# Mutating a nanobody against a bacterial nucleotidyl transferase domain

The target is a bacterial polymerase nucleotidyl transferase domain-containing protein.

Target sequence: MSSVLQRRKAQQAELIALGRQFAERAKAALGAVTVWVYGSVARGDFNVWSDVDVLLVAARLPEDPLERFRLLIHLAPPGVEPKGYTEAEFRRFLQQRKAQVLAMLRPRILLVDDLHLEAQLSKAMDARP

Starting nanobody, numbered sequentially along the chain: EVQLQESGGGLVQAGGSLRLSCAASGRTSSTWIMGWFRQAPGKEREFVAEILWSIGSTYYADSVKGRFTISRDNAKNTVYLQMNSLKPEDTAVYYCAAKSIFSSSYQYWGQGTQVTVSS

In silico complex, binder last:
């Protein structure tokens, strides 16, 4: 009963720790970043096979999609699935209220917020449905 | 301005090993990616391996996975390519290269070092 709940919390914490490892590596490589966990780990409906979905926002990223992907893969420990936007791209998504981005981050777990984006995102979430 | 100097090339029997070195001088940064490329006679230059300097993360071409290892020595500003289980098709001029993590392409190149694998 409480041991089942404790095991689920421990499993989620292990998956979140992979996301934190990604965030630490991203900070070391890119400087100021904002990182969230989303997807099944954030929802709590993960299984032992689930990847940890992370969203990275950084001031700068390669403009070329293949080079951006390669950089994100450099930063991702095994089991982490990264997506990355520049700060300019992400602020534009919030301004445009891009439904896919907002839906993807509901729910979310904040890991680091050097760019101070959480408050803006939370405000955009509260203004809609 | 970065300058790159390769060394360690040579002639080796198939199945053997070589270790290439690339010393970097000039302005270097924790936001560098350094890598190895190779060019066989009559072929285009191809990617071999790269390392993200700040965290030591590596990425390899499929043709060398499990046989080649890229590594770095921070104190010497040097990148290594350990080449094991060498095959004749690994014969090429090997080039060290460097770029910013934000760049689309490698900006700095060494002069190359010849690796010849005999059967």
């Amino acid at each position: 009963m409480s041991s089942v709940l404790q095991r689920r919390k421990a499993q989620q914490a292990e998956l979140i720790a992979l996301g934190r490892q990604f965030a630490e590596r991203a900070k070391a490589a890119l400087g100021a970043v904002t990182v969230w966990v989303y997807g099944s780990v954030a929802r709590g409906d993960f299984n032992v096979w689930s990847d940890v979905d992370v969203l990275l926002v950084a001031a700068r990223l390669p403009e070329d999609p293949l080079e951006r992907f390669r950089l994100l893969i450099h930063l991702a420990p095994p089991g982490v699935e990264p997506k990355g936007y520049t700060e300019a791209e992400f602020r534009r998504f919030l301004q445009q209220r891009k439904a896919q981005v907002l839906a993807m981050l509901r729910p979310r777990i904040l890991l680091v917020d050097d760019l101070h984006l959480e408050a803006q995102l939370s405000k955009a979430m509260d203004a809609r449905p | 301005e970065v300058q790159l100097q390769e060394s360690g090339g040579g002639l080796v029997q198939a199945g053997g090993s070589l270790r290439l070195s690339c010393a970097a001088s000039g302005r270097t940064s924790s936001t560098w990616i350094m890598g190895w490329f190779r060019q066989a006679p009559g072929k285009e230059r191809e990617f071999v391996a790269e390392i993200l300097w700040s965290i030591g993360s590596t990425y390899y071409a499929d043709s060398v996975k499990g046989r080649f290892t890229i590594s770095r020595d921070n104190a010497k500003n040097t990148v290594y390519l350990q080449m094991n289980s060498l095959k004749p098709e690994d014969t090429a001029v090997y080039y060290c290269a460097a770029k910013s993590i934000f760049s689309s392409s490698y900006q700095y190149w060494g002069q190359g070092t010849q690796v010849t694998v005999s059967s």

All structures and effects on binding described here are computed predictions, not measurements.

## 1. Mutant L52V, S57H, Y59I

All three mutations lie in the binder's CDR2. L52 packs against target H74, S57 touches and hydrogen bonds to the same histidine, and Y59 rests on target R70. With these mutations in place, the binder is predicted to underperform the parent sequence, which is retained.

V52 still touches H74, I59 reaches both R70 and H74, and binder I101 settles against target A29, L30 and L71. However, the hydrogen bond from the backbone of residue 57 to H74 disappears. Its loss may outweigh the added packing, although no single mutation can be blamed.

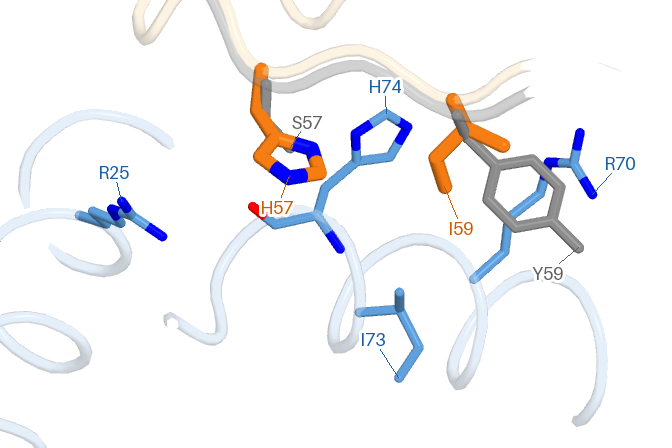
S57H and Y59I near target R70 and H74, with old side chains in gray, new ones in orange and target residues in blue. Only one of the repeated predictions is pictured each time, with dashes for its possible hydrogen bonds; the text counts only contacts that most of the models share.

## 2. Mutant I101L

I101, in the binder's CDR3, only grazes target A29, L30, P62 and L71. Under I101L, the modelled interface becomes neither stronger nor weaker, and the parent sequence stays.

L101 packs against L30 and L71. Leucine and isoleucine are equal in size and similarly nonpolar, so this hydrophobic patch probably accepts either.

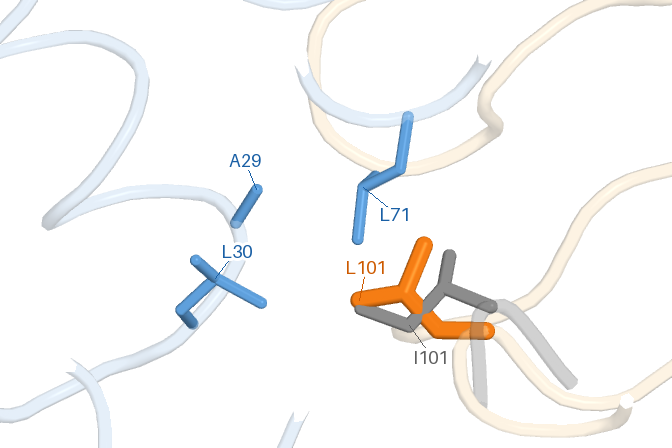
I101L beside target A29, L30 and L71.

## 3. Mutant T31I, F102L, S103D

Binder T31, in CDR1, lightly touches target A29. In CDR3, F102 packs against target L30, R60 and L61, while S103 brushes target E67. For this binder, the combination is predicted to hinder binding severely, and it is discarded.

The mutant has no reliable pose from which to read contacts. Leucine offers less packing surface than phenylalanine, and aspartate may be repelled by E67, but these possibilities cannot be separated from each other or from T31I.

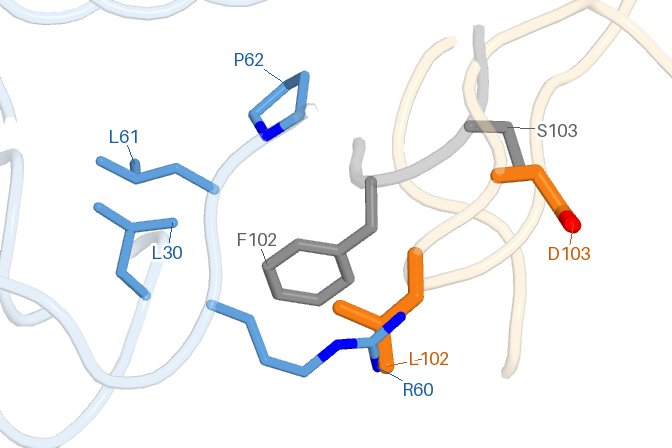
F102L and S103D, superimposed on the parent pose, with target L30, R60, L61 and P62.

## 4. Mutant E50P

E50, in the binder's CDR2, forms a salt bridge with target R70 and both hydrogen bonds to and packs against target H74. With E50P in place, the binder is expected to bind less well than the parent sequence, so glutamate stays.

P50 keeps only the packing on H74, and binder Y59 shifts from R70 to H74. Proline has neither a charge nor a polar side chain, so the missing salt bridge and hydrogen bond are the likely cause. Its rigid ring may also strain the binder's backbone.

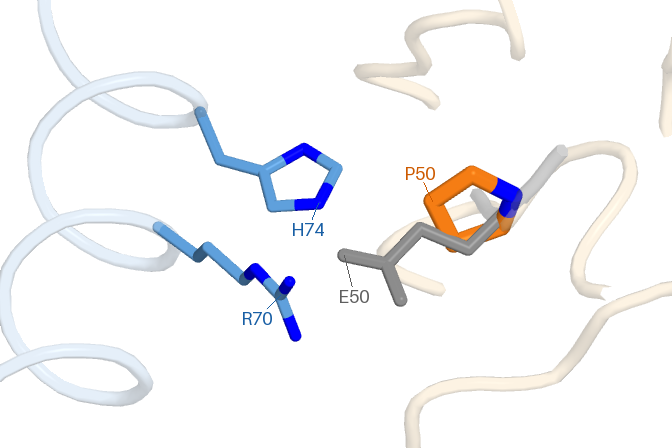
E50P with target R70 and H74.

## 5. Mutant I55V, I101L, S103D

Binder I55, in CDR2, lies against target R25 and L75. I101 skims the patch around target L30 and L71, and S103 sits at the edge of target E67. Under these mutations, the predicted interface becomes much weaker, and the parent sequence is kept.

No dependable pose emerges. I101L is neutral alone, which directs suspicion toward the other two mutations. S103D also occurs in mutant 3, consistent with an unfavorable negative charge near E67, but its effect is not isolated in either mutant.

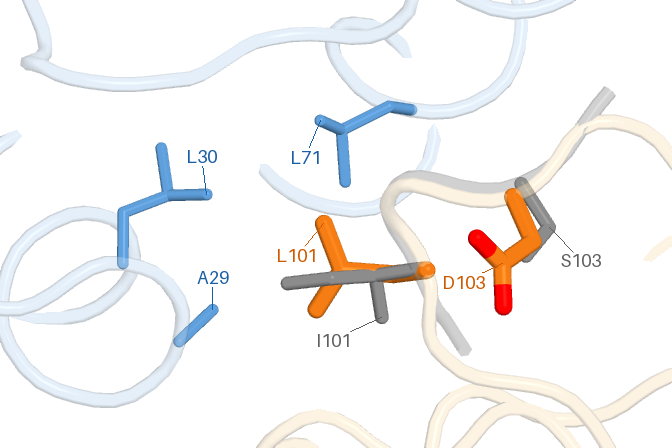
I101L and S103D with target A29, L30 and L71.

## 6. Mutant S104R

S104, in the binder's CDR3, makes only glancing contact with target D64 and E67. For this binder, S104R is computed to be binding-neutral, and it is not adopted.

R104 packs against D64 and forms a salt bridge with it, yet the new contacts bring no clear benefit. A salt bridge on a peripheral loop may barely repay the cost of displacing water and immobilizing a long side chain.

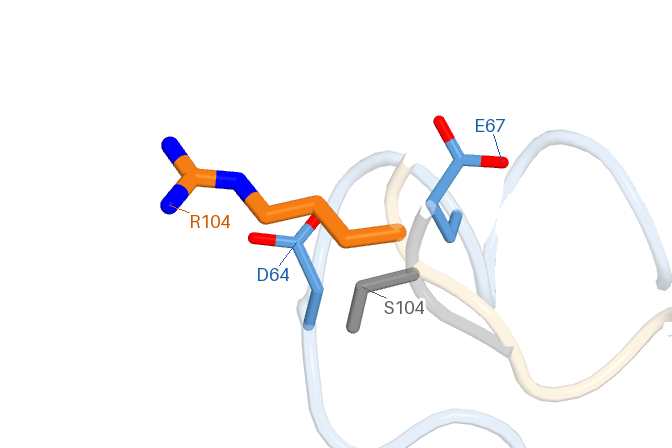
S104R with target D64 and E67.

## 7. Mutant S57Y

Binder S57 sits closely against target H74, in a hydrogen bond network that involves the backbones of both residues. With S57Y in place, the binder is predicted to fall far short of the parent sequence, which stands.

The complex can no longer be modelled with confidence, and here a single mutation is responsible. Tyrosine retains a hydroxyl group but carries it at the end of a bulky ring. The site probably needs a short polar side chain that lets the two backbones approach.

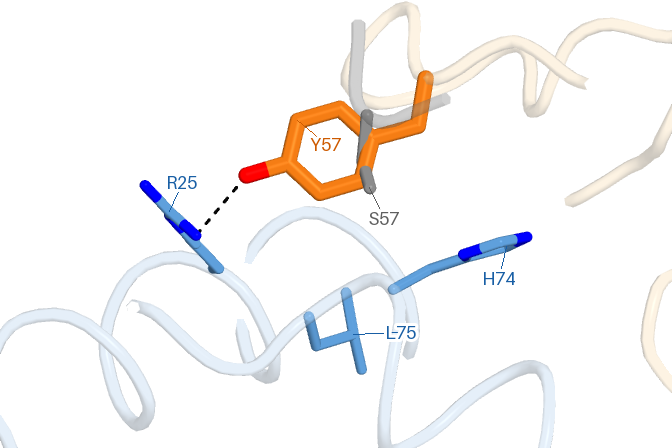
S57Y with target R25, H74 and L75.

## 8. Mutant S57Y, K99H, S104Y

Binder S57 hydrogen bonds to target H74. In CDR3, K99 forms a salt bridge with target E67, and S104 lies loosely beside target D64 and E67. Under this set of mutations, the modelled interface becomes far weaker, and none is carried forward.

Again the pose is uncertain. Histidine is shorter than lysine and mostly uncharged, so it would be a poor partner for E67. Since S57Y alone causes a large loss, however, this mutant says little about positions 99 and 104.

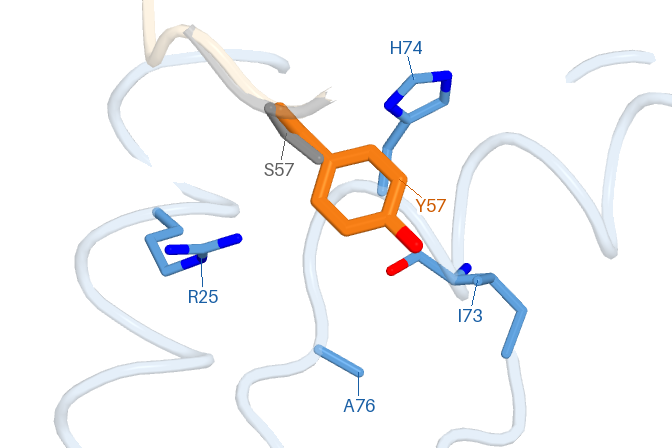
S57Y, superimposed on the parent pose, with target R25, I73, H74 and A76.

## 9. Mutant F102L

The ring of binder F102 spans target L30, at the end of a helix, and R60 and L61, in a loop. For this binder, F102L is predicted to hinder binding, so phenylalanine remains.

L102 keeps R60 and L61 but loses L30, suggesting that the broad aromatic ring covers this surface better. The loss is milder than in mutant 3, so T31I, S103D or both probably contribute there.

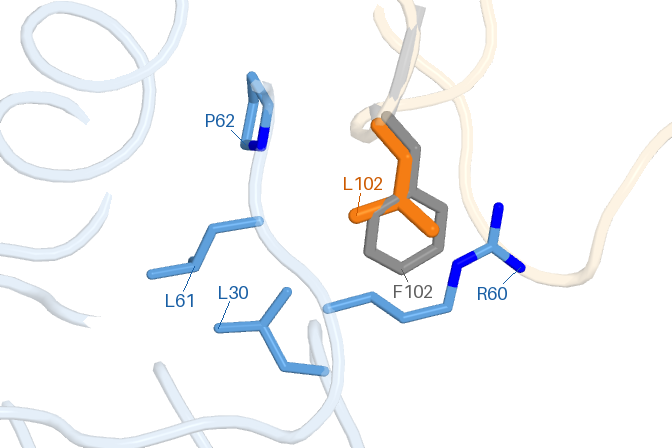
F102L with target L30, R60, L61 and P62.

## 10. Mutant I33Y

I33, in the binder's CDR1, has no consistent contact with the target. With I33Y in place, the binder is predicted to outbind the parent sequence, and this mutant becomes the new parent.

Y33 packs against target R70 and H74, which lie about one turn apart on a helix. Tyrosine apparently bridges a gap that isoleucine leaves open, and its flat ring suits both arginine and histidine side chains. Meanwhile, binder F102 exchanges its contact with target L30 for one with P62.

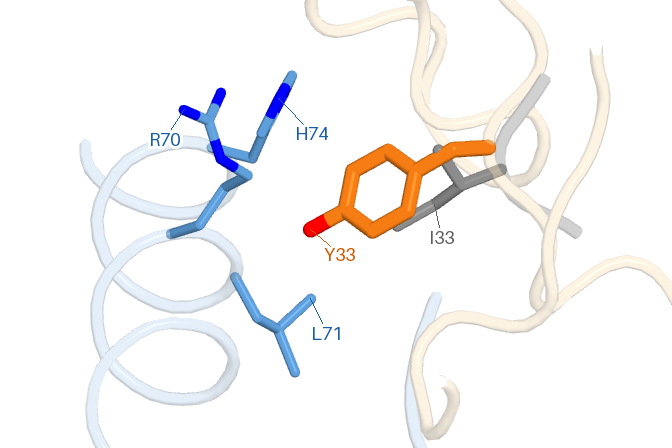
I33Y with target R70, L71 and H74.

## 11. Mutant S54A, Y106F, Q107K

Binder S54, in CDR2, packs against target A29, while Y106 and Q107, in CDR3, make no lasting contact with the target. Under these mutations, the predicted interface becomes stronger. All three join I33Y in the parent sequence.

A54 still touches A29, F106 just reaches target R70, and K107 stays out of contact. Alanine may suit the nonpolar A29 better than serine does, but the contacts change too little to explain the gain or assign it to one mutation.

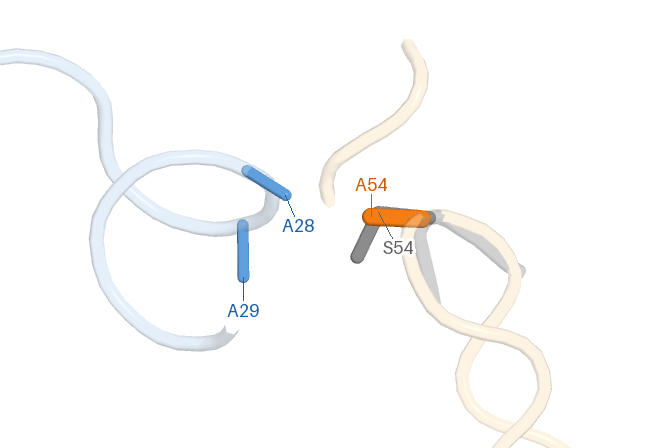
S54A beside target A28 and A29.

## 12. Mutant Y33W, E50R, S57G

In the current parent, Y33 packs against target R70 and H74 and also hydrogen bonds to the backbone of target L71. Binder E50 pairs with R70, and both E50 and S57 hydrogen bond to H74. For this binder, the three mutations are expected to hinder binding greatly, and the parent sequence is unchanged.

No trustworthy pose is found. Arginine would set a positive charge against R70, tryptophan lacks the tyrosine hydroxyl, and glycine removes the serine side chain. Any of these could disrupt recognition of the helix.

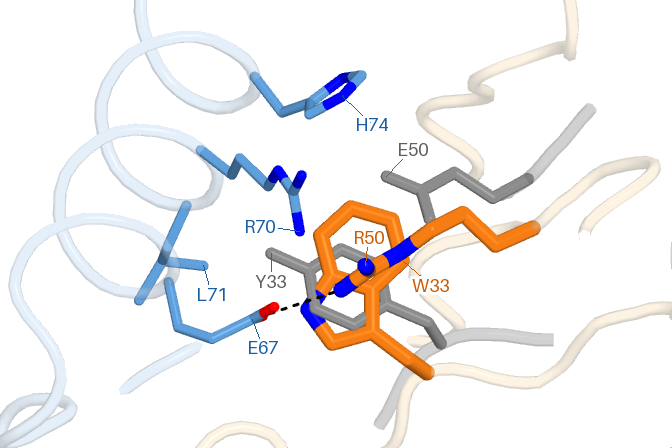
Y33W and E50R with target E67, R70, L71 and H74.

## 13. Mutant L52M

Binder L52 now packs against target L71 as well as H74. With L52M in place, the binder is predicted to underperform the parent sequence, and leucine is retained.

M52 preserves these contacts and extends to target L75, so lost contacts do not account for the result. The flexible methionine may simply fit less snugly than leucine.

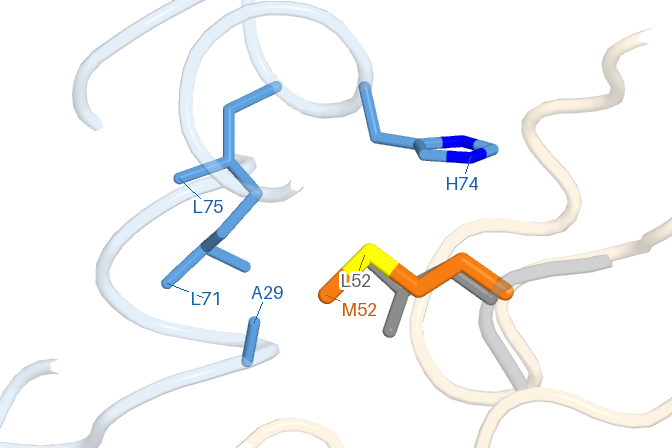
L52M with target A29, L71, H74 and L75.

## 14. Mutant L52I

This mutation rearranges the branching of binder L52, which rests on target L71 and H74. Under L52I, the computed interface becomes weaker, so the parent sequence stays.

I52 touches only H74. Elsewhere in the binder, Y33 loses its hydrogen bond to L71, A54 leaves target A29, and F102 slips from target P62 back to L30. Branching next to the backbone, also a feature of valine in mutant 1, may alter how the binder seats. Together with L52M, this suggests that shape matters here as well as hydrophobicity.

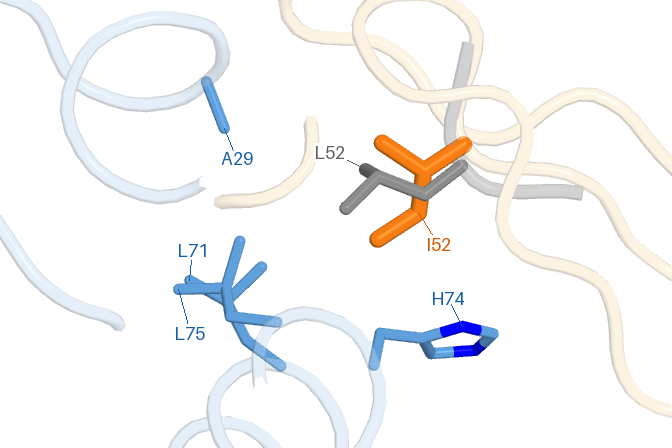
L52I with target A29, L71, H74 and L75.

## 15. Mutant T28I, T31N, I55V

In the binder's CDR1, T28 has no stable target contact and T31 grazes target A29. I55 packs against target R25 and L75. For this binder, the set is predicted to be binding-neutral, and it is not carried forward.

I28 remains clear of the target, and N31 still grazes A29. V55 keeps R25 but loses L75, while binder A54 gains target A28, perhaps in compensation. The tolerance of I55V here adds to the suspicion of S103D in mutant 5, although the parent differs.

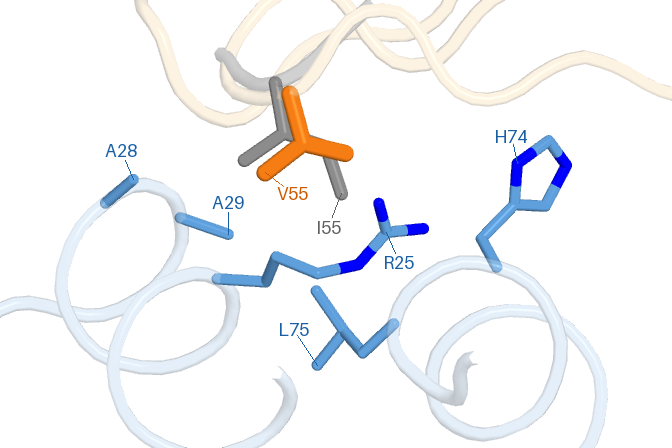
I55V with target R25, A28, A29, H74 and L75.

## 16. Mutant S103T

Binder S103 makes only marginal contact with target E67. With S103T in place, the binder is predicted to match the parent sequence, which is kept.

T103 touches E67 just as lightly. Both residues are small, polar and uncharged, and the extra methyl group seems to find nothing to pack against.

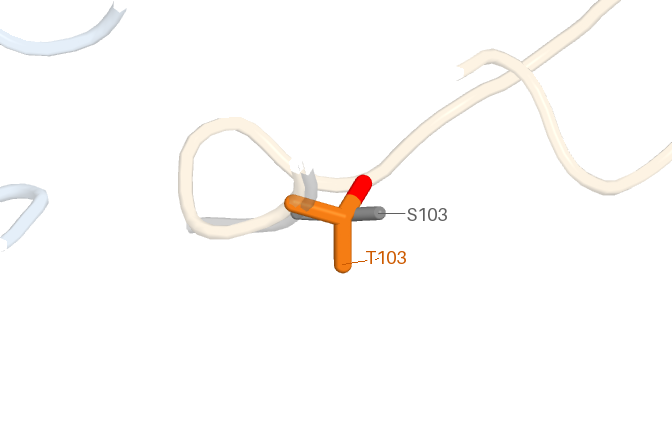
S103T, with no target residue close enough to be drawn.

## The final design

The best design overall is mutant 11, which carries I33Y, S54A, Y106F and Q107K. Its interface is modelled with confidence, and it is predicted to bind far better than the starting nanobody.

Final sequence: EVQLQESGGGLVQAGGSLRLSCAASGRTSSTWYMGWFRQAPGKEREFVAEILWAIGSTYYADSVKGRFTISRDNAKNTVYLQMNSLKPEDTAVYYCAAKSIFSSSFKYWGQGTQVTVSS

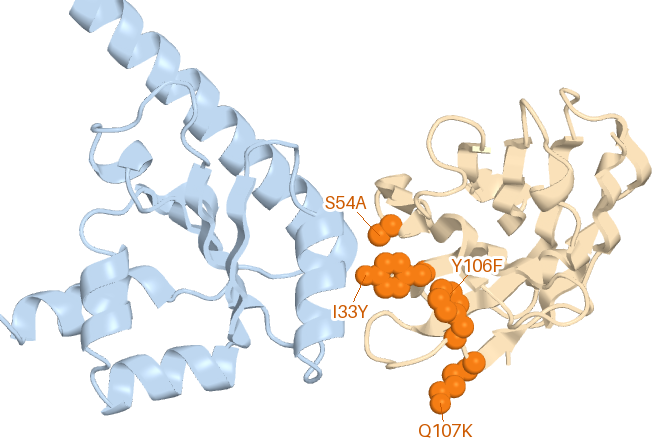
The final complex, with the target in pale blue, the binder in pale orange and the side chains that differ from the start as orange spheres.

## What the target wants from a binder

The predictions favor a binder centered on the target helix bearing E67, R70, L71 and H74. They favor tyrosine at binder position 33 to pack on R70 and H74, glutamate at 50 to engage the same pair through charge and hydrogen bonding, leucine at 52 to fit against L71 and H74, and a small serine at 57 to hydrogen bond to H74. Binder K99 pairs with E67 despite lying near the like-charged R70, though its contribution is not tested alone.

Around this core, the models favor nonpolar side chains: an aromatic ring at binder position 102 for the target's R60 to P62 loop, and isoleucine or leucine at 101 for L71. Alanine at 54 and isoleucine at 55 cover target A29, R25 and L75.

The predictions argue against bulk at binder position 57, replacing the glutamate at 50, reshaping the leucine at 52, shrinking the ring at 102 and, less certainly, placing a negative charge at 103. Extra contacts alone, such as a salt bridge from position 104, are no guarantee of better predicted binding.